The binder covers one face of a bacterial cold-shock DNA-binding protein, a patch of strands rich in aromatic side chains and bordered by loops carrying lysines. The binder is a nanobody, and both chains are numbered sequentially.

Target: MWFTAVNDTRQKIRRAPASNKEYTVAQGTVKWFNAEKGFGFIAVDGGQDVFVHYTAIQMEGYKTLDQNQRVEFEIVQGQKGPQADAVRPLSS

Starting nanobody: QVQLQESGGGLVQSGGSLRLSCAASRNASNVLEYGWYRQAPGNQRELVASIIWGEYTDYVDSVKGRFTISRDIAENTVYLQMNSLNPEDTAVYYCKGSTFPGPRETNYWGKGTQVTVSS

Here is the predicted structure of the unmutated complex.
């Protein structure tokens, strides 16, 4: 399985073996995030914008994102459409 | 202009249940957050429950475990299931819809529905 250890923007498609579901590991740029309300949107590299809720952010302490922050995440399907999960900063 | 219409209020005995509905007009696709607020006479309007993106819910402490907010995206309707009602829940309940937060945030309010809980 290919996953480079270097910090770059190349993407990898992964499968969720236990559920036999597919999801995309993606990279993108935070379009906006409102820390008070706990949600925002990420502009996905090569894709449509996706919703992000603070509970999807993988970091210690107060979970927030900054405008223009580069992030890596999974795209999953919610009831209202695609949304981000497992969001973490890139090269921070 | 998004329009919100509440229904489902009424008179109920203490310990009873009601389900409130908030029907949103078809042009409500840019509404990201819905909330239920209530106002008793002489009090300020207070948040009761909120739902973001049809999925992420929050509640004030006084209603946790008794009230449930939910959204039916296909019917464009937000619900508030209210169980174990007591007289302190008596108020006019308002539905609020909000677009993206920030300087251009737009808030829409319904006209309210009365909930009266008798002892």
């Amino acid at each position: 399985m290919w996953f480079t250890a270097v910090n770059d923007t190349r993407q990898k498609i992964r499968r969720a073996p236990a559920s036999n579901k597919e999801y995309t590991v993606a990279q993108g740029t935070v379009k906006w995030f409102n820390a008070e309300k706990g949600f925002g949107f990420i502009a996905v590299d090569g894709g449509q914008d996706v919703f992000v809720h603070y509970t999807a952010i993988q970091m210690e302490g107060y979970k927030t994102l900054d405008q223009n922050q580069r992030v890596e995440f999974e795209i999953v399907q919610g009831q209202k459409g695609p949304q981000a999960d497992a969001v973490r900063p890139l090269s921070s | 202009q998004v329009q919100l219409q509440e229904s489902g209020g009424g008179l109920v005995q203490s310990g009873g249940s009601l389900r409130l509905s908030c029907a949103a007009s078809r042009n409500a696709s840019n509404v990201l957050e819905y909330g239920w607020y209530r106002q008793a006479p002489g009090n300020q309007r207070e948040l009761v429950a909120s739902i973001i993106w049809g999925e992420y819910t929050d509640y004030v402490d006084s209603v946790k475990g008794r009230f449930t907010i939910s959204r039916d995206i296909a019917e464009n309707t937000v619900y508030l299931q209210m169980n174990s009602l007591n007289p302190e829940d008596t108020a006019v309940y308002y539905c609020k819809g909000s677009t993206f937060p920030g300087p251009r945030e737009t808030n829409y309010w319904g006209k309210g529905t009365q909930v009266t809980v008798s002892s």

All the structures and binding effects here are computed, and none is measured. Residues belong to the nanobody unless assigned to the target.

At the start, Leu32, Phe100 and Pro101 gather around the target's Trp32, while Ile52, Trp53 and Tyr56 of CDR2 cover its Phe51. Glu33 forms a salt bridge with target Lys37, and Glu55 hydrogen-bonds to target Gln83. Each variant is built on the baseline, the best design so far, and compared with it.

## Variant 1: positions 31 and 56

With valine 31 to isoleucine and tyrosine 56 to phenylalanine, the nanobody is predicted to be a better binder. In CDR1, either residue at 31 only grazes target Lys80. Phe56 keeps the packing on target Phe51 and His53 but, lacking a hydroxyl, gives up tyrosine's hydrogen bond to target Gln83. These contacts don't explain the gain. Both swaps enter the baseline.

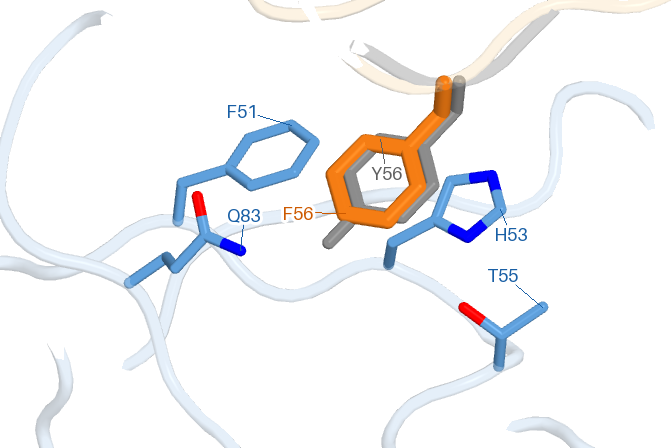
Tyrosine 56 to phenylalanine near target Phe51, His53 and Gln83, with the old side chain gray, the new one orange and target residues blue. Here and below, any dashes link polar atoms that lie close in one sampled model; some don't hold up in repeat predictions, and the text doesn't count them.

## Variant 2: positions 33, 56, 100 and 101

Glutamate 33 to methionine, phenylalanine 56 to isoleucine, phenylalanine 100 to lysine and proline 101 to glutamate together sharply impair predicted binding. No reliable pose emerges. The swaps remove the salt-bridge partner of target Lys37, take away the ring against target Phe51, and put charges where Phe100 and Pro101 meet target Trp32. The blame can't be divided, and the baseline stands.

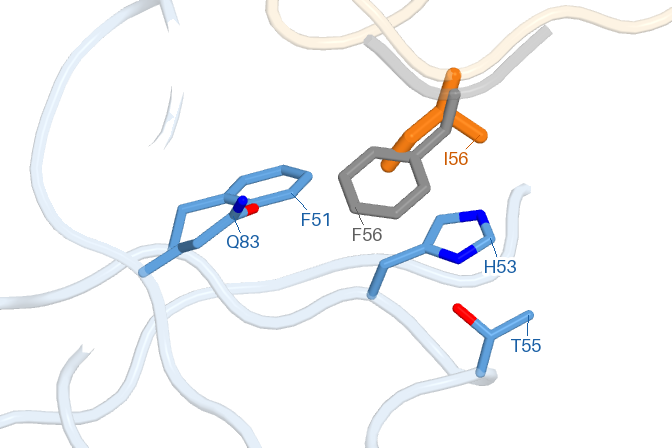
Phenylalanine 56 to isoleucine near target Phe51, His53 and Gln83.

## Variant 3: position 55

For glutamate 55 to histidine, the computed consequence is a large loss in complex formation. The variant cannot be placed with confidence. Glu55 hydrogen-bonds to target Gln83, and I infer that a shorter, largely neutral histidine cannot reproduce the carboxylate's reach or charge. Glu55 stays.

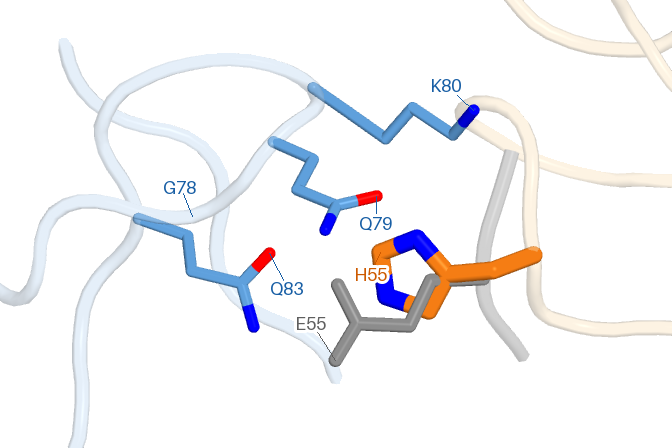
Glutamate 55 to histidine near target Gln79, Lys80 and Gln83.

## Variant 4: positions 31 and 33

With isoleucine 31 to glutamine and glutamate 33 to tyrosine, the modelled association deteriorates badly. There is no dependable pose to inspect. Ile31 only brushes the target, so I suspect the loss of Glu33's charge opposite target Lys37, though neither swap is tested alone. Both are dropped.

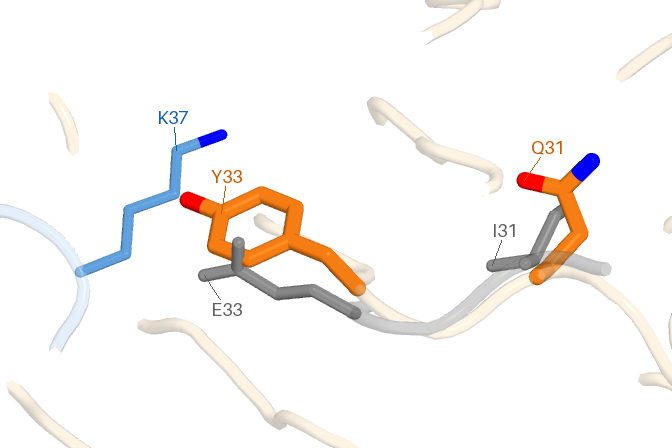
Glutamate 33 to tyrosine and isoleucine 31 to glutamine, with target Lys37.

## Variant 5: position 56

In silico, phenylalanine 56 to methionine should greatly lower affinity. This swap alone leaves the pose uncertain. Methionine is hydrophobic but flexible, so the surface formed by target Phe51 and His53 probably needs a flat, rigid ring. The baseline keeps Phe56.

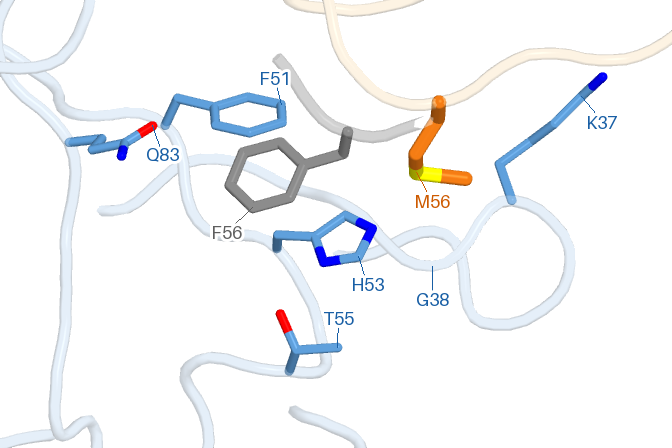
Phenylalanine 56 to methionine near target Phe51, His53 and Gln83.

## Variant 6: position 105

The glutamate 105 to tyrosine variant is a better predicted binder than the baseline. Glu105, in CDR3, has no lasting contact, whereas Tyr105 packs against target Lys37, whose long aliphatic stem suits an aromatic ring. Pro103 also settles on target Trp32 and makes a backbone hydrogen bond to target Asn34, while Leu32 leaves that tryptophan. The benefit plausibly comes from both the ring and the resettled loop. Tyr105 is carried forward.

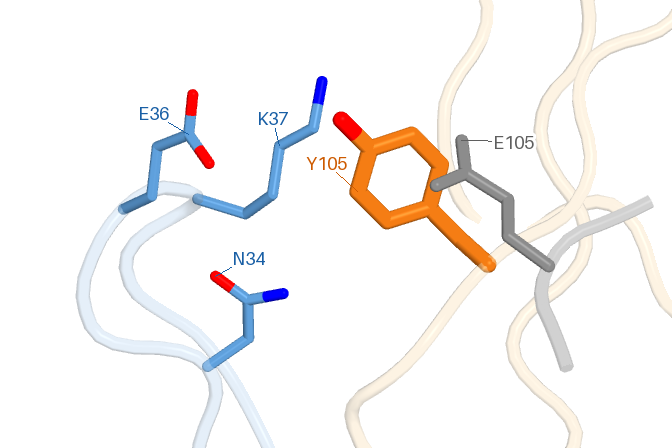
Glutamate 105 to tyrosine near target Asn34, Glu36 and Lys37.

## Variant 7: position 54

Glycine 54 to methionine impairs predicted binding. Gly54 just reaches target Gln79, while Met54 lies against both Gln79 and Lys80 of that loop, but framework Ile73 loses its hold on target Gln79. Methionine may merely displace an existing contact, or this CDR2 turn may need glycine's backbone freedom. Gly54 stays.

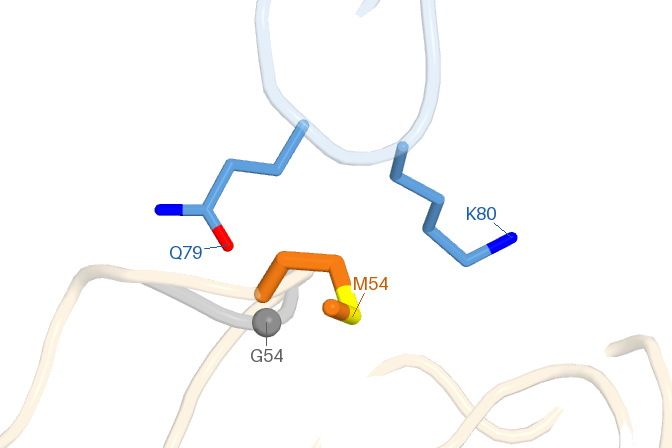
Glycine 54 to methionine beside target Gln79 and Lys80.

## Variant 8: positions 29, 53, 56 and 101

Serine 29 to aspartate, tryptophan 53 to asparagine, phenylalanine 56 to tyrosine and proline 101 to glutamate bring a computed gain in complex formation. Asn53 retains contact with target Phe51 and Lys80, giving up tryptophan's packing on target Phe41 and the hydrogen bond it has by now made to target Gln83. Tyr56 restores its own bond to that glutamine, and Glu55 now rests on target Gln79.

Asp29, like serine, only skims target Lys80, though its charge may help. Pro101 no longer has a steady contact in the baseline, and Glu101 makes none. No single swap can take the credit, and all four join the baseline.

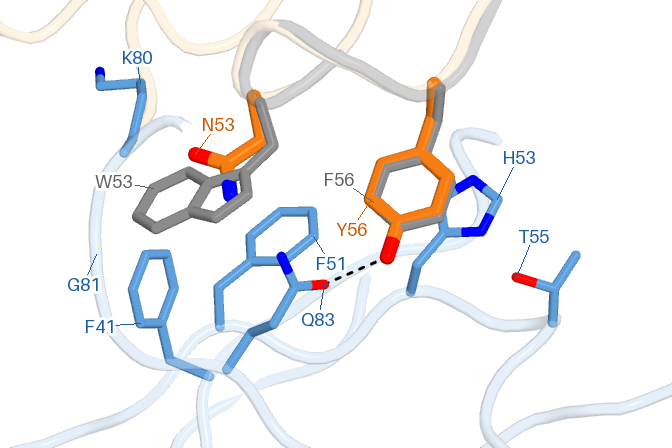
Tryptophan 53 to asparagine and phenylalanine 56 to tyrosine near target Phe41, Phe51, His53, Lys80 and Gln83.

## Variant 9: positions 56 and 99

With tyrosine 56 to phenylalanine and threonine 99 to tyrosine, the modelled association seems to hold. The ring at 56 keeps its packing but loses the hydrogen bond to target Gln83, and Asp29 gains a backbone hydrogen bond to target Lys80. Neither residue at 99, in CDR3, engages the target steadily. The hydroxyl at 56 looks dispensable here. The baseline is unchanged.

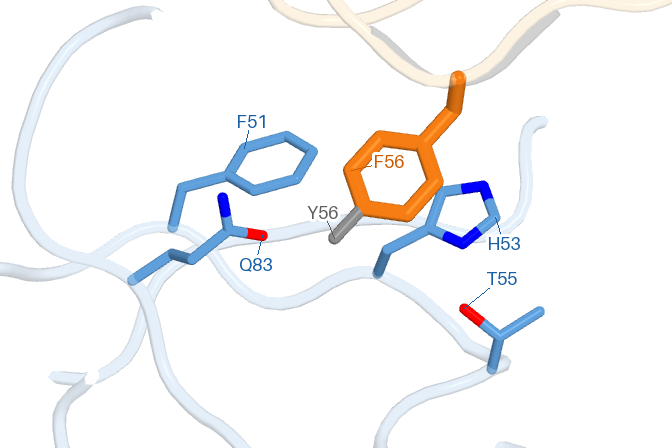
Tyrosine 56 to phenylalanine near target Phe51, His53 and Gln83.

## Variant 10: positions 31, 52, 56 and 102

In silico, isoleucine 31 to valine, isoleucine 52 to tyrosine, tyrosine 56 to asparagine and glycine 102 to glutamate should lower affinity severely. No trustworthy pose results. Tyrosine may be too large for Ile52's place against target Phe39 and Phe51, and asparagine removes the ring at 56. Ile31 and Gly102 have only glancing contacts, though that doesn't clear their swaps. None is kept.

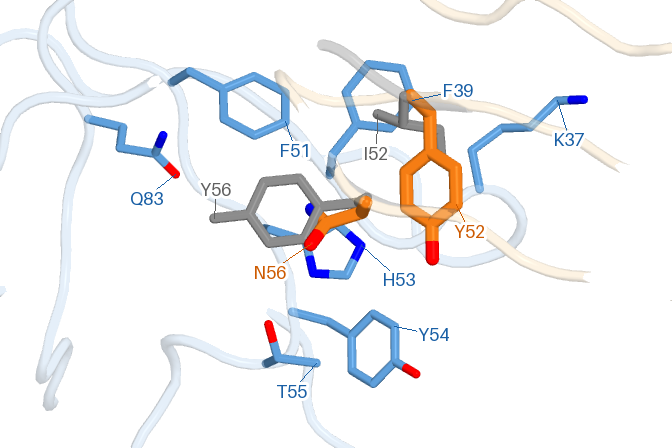
Isoleucine 52 to tyrosine and tyrosine 56 to asparagine, laid onto the baseline's pose near target Phe39, Phe51 and His53.

## Variant 11: positions 56 and 107

The variant with tyrosine 56 to phenylalanine and asparagine 107 to aspartate is predicted to bind about as well as the baseline. The pose shifts, yet Phe56 still lies against target Phe51, His53 and Gln83, without the hydrogen bond. Position 107, in CDR3, has no steady contact either way. Again the ring appears to matter more than its hydroxyl. The baseline stands.

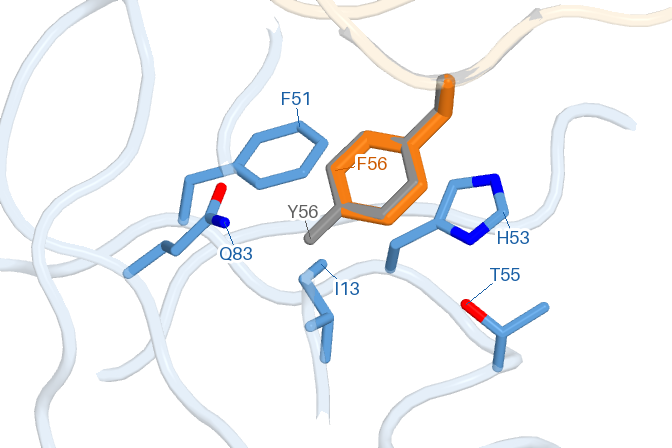
Tyrosine 56 to phenylalanine near target Phe51, His53 and Gln83, with the old binder laid onto the new pose.

## Variant 12: position 34

Tyrosine 34 to phenylalanine doesn't appreciably move predicted binding. Neither side chain at this CDR1 position makes a lasting target contact, so removing the hydroxyl presumably costs the interface nothing. Tyr34 remains.

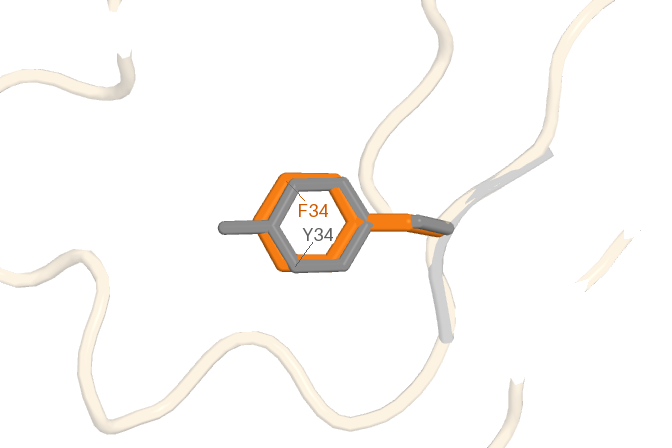
Tyrosine 34 to phenylalanine, with no target residue near enough to draw.

## Variant 13: positions 100 and 102

For phenylalanine 100 to tyrosine and glycine 102 to arginine, the computed consequence is a large loss. Tyr100 keeps Phe100's packing on target Trp32 and Phe39 but not on target Lys37. Arg102, like glycine, only grazes that tryptophan, and also brushes target Gln67.

Pro103 comes off target Trp32 and Glu33 stops packing on target Lys37, while Lys96 moves away from that like charge and Leu32 reaches target Phe51. I read this as CDR3 being unseated, by either swap or both. Neither is kept.

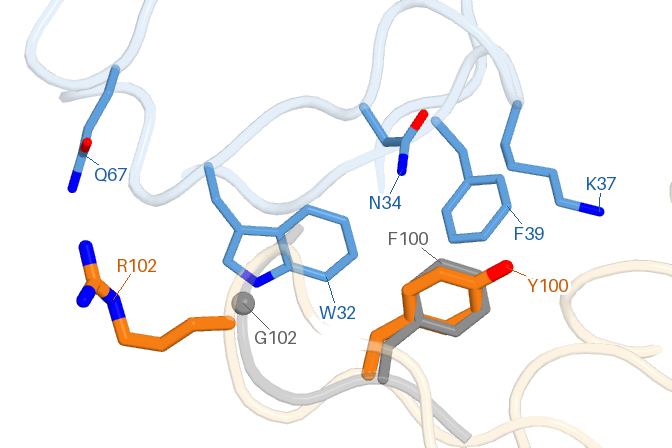
Phenylalanine 100 to tyrosine and glycine 102 to arginine near target Trp32, Lys37, Phe39 and Gln67.

## Variant 14: positions 52 and 53

With isoleucine 52 to arginine and asparagine 53 to arginine, the modelled association deteriorates sharply. The pose is unresolved. Both original residues sit on target Phe51, with Asn53 also against target Lys80. Long cationic side chains are probably hard to bury there, especially beside a lysine. The baseline stands.

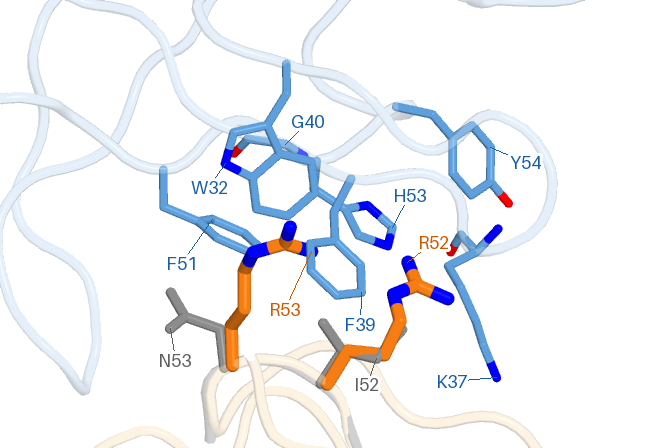
Isoleucine 52 and asparagine 53 to arginine, laid onto the baseline's pose near target Phe39, Phe51 and His53.

## Variant 15: positions 56 and 105

In silico, tyrosine 56 to leucine and tyrosine 105 to lysine should greatly lower affinity. Leu56 still meets target Phe51 and His53 but loses target Gln83 entirely. Lys105 replaces a ring on target Lys37 with a like charge. The surrounding contacts shift as in variant 13, including Pro103's departure from target Trp32. Both swaps are plausible liabilities, and both are dropped.

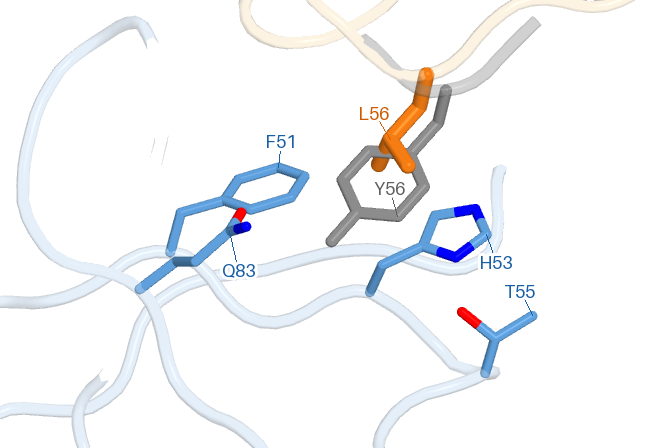
Tyrosine 56 to leucine near target Phe51, His53 and Gln83.

## Variant 16: positions 31, 56, 103 and 105

The variant with isoleucine 31 to methionine, tyrosine 56 to aspartate, proline 103 to methionine and tyrosine 105 to threonine is a far worse predicted binder. Asp56 holds only target His53. Met103 packs on target Asn34 but loses the backbone hydrogen bond and the contact with target Trp32. Thr105 lets go of target Lys37 and only skims target Asn34.

Position 31 stays marginal, and Glu55 gains contact with target Gly78. Thinner packing at both CDR2 and CDR3 likely explains the loss. The baseline is retained.

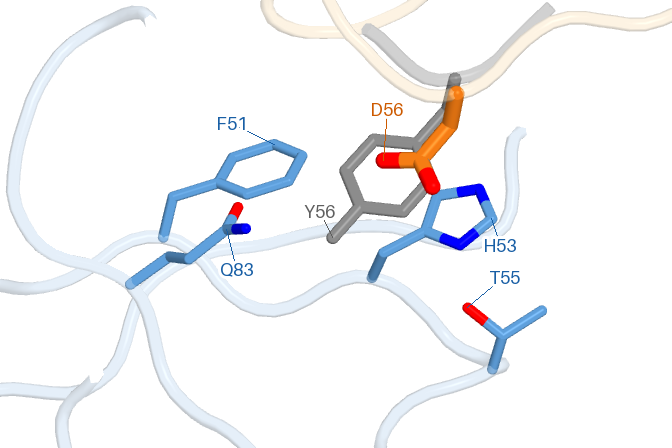
Tyrosine 56 to aspartate near target Phe51, His53 and Gln83.

## Variant 17: position 96

Lysine 96 to arginine leaves predicted binding about where it is. Both side chains, at the base of CDR3, put a positive charge near target Lys37, so any repulsion presumably persists. Lys96 stays.

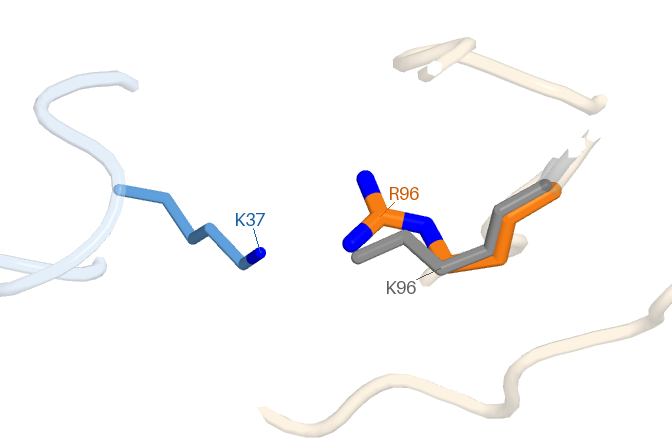
Lysine 96 to arginine near target Lys37.

## What this target wants

The best design is variant 8, predicted to bind far better than the start, with a confidently modelled interface. It carries Asp29, Ile31, Asn53, Glu101 and Tyr105, and has returned to the original Tyr56.

Final nanobody: QVQLQESGGGLVQSGGSLRLSCAASRNADNILEYGWYRQAPGNQRELVASIINGEYTDYVDSVKGRFTISRDIAENTVYLQMNSLNPEDTAVYYCKGSTFEGPRYTNYWGKGTQVTVSS

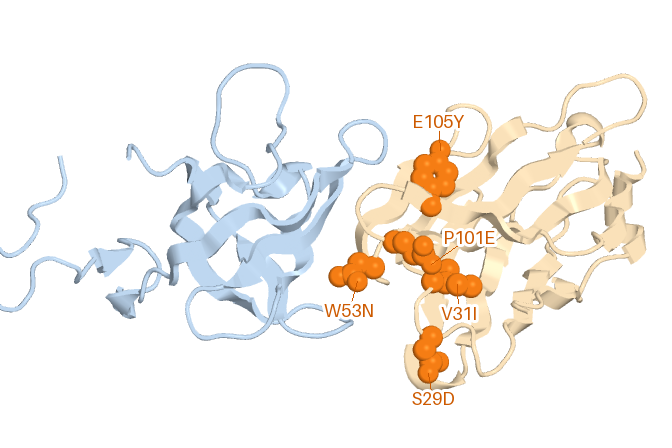
The whole final complex, with the target pale blue, the binder pale orange and side chains that differ from the start as orange spheres.

The predictions favor covering the target's aromatic face with rings and compact hydrophobic side chains. The clearest preference is tyrosine or phenylalanine at 56, against target Phe51 and His53. Leu32 and Ile52 share target Phe39, and Phe100 and Pro103 cover target Trp32, although their individual contributions are not isolated. Position 53 can manage with a small polar residue.

At the rim, they favor tyrosine at 105 against target Lys37, glutamate at 55 for target Gln83, and glycine at 54, which leaves Ile73 on the neighboring target loop. Glu33's salt bridge to target Lys37 also looks worth keeping.

They argue against a nonaromatic residue at 56, histidine at 55 and methionine at 54. With less certainty, since those swaps come in groups, they also disfavor bulk at 52 or 102 and new positive charge near the target's lysines or on its aromatic face.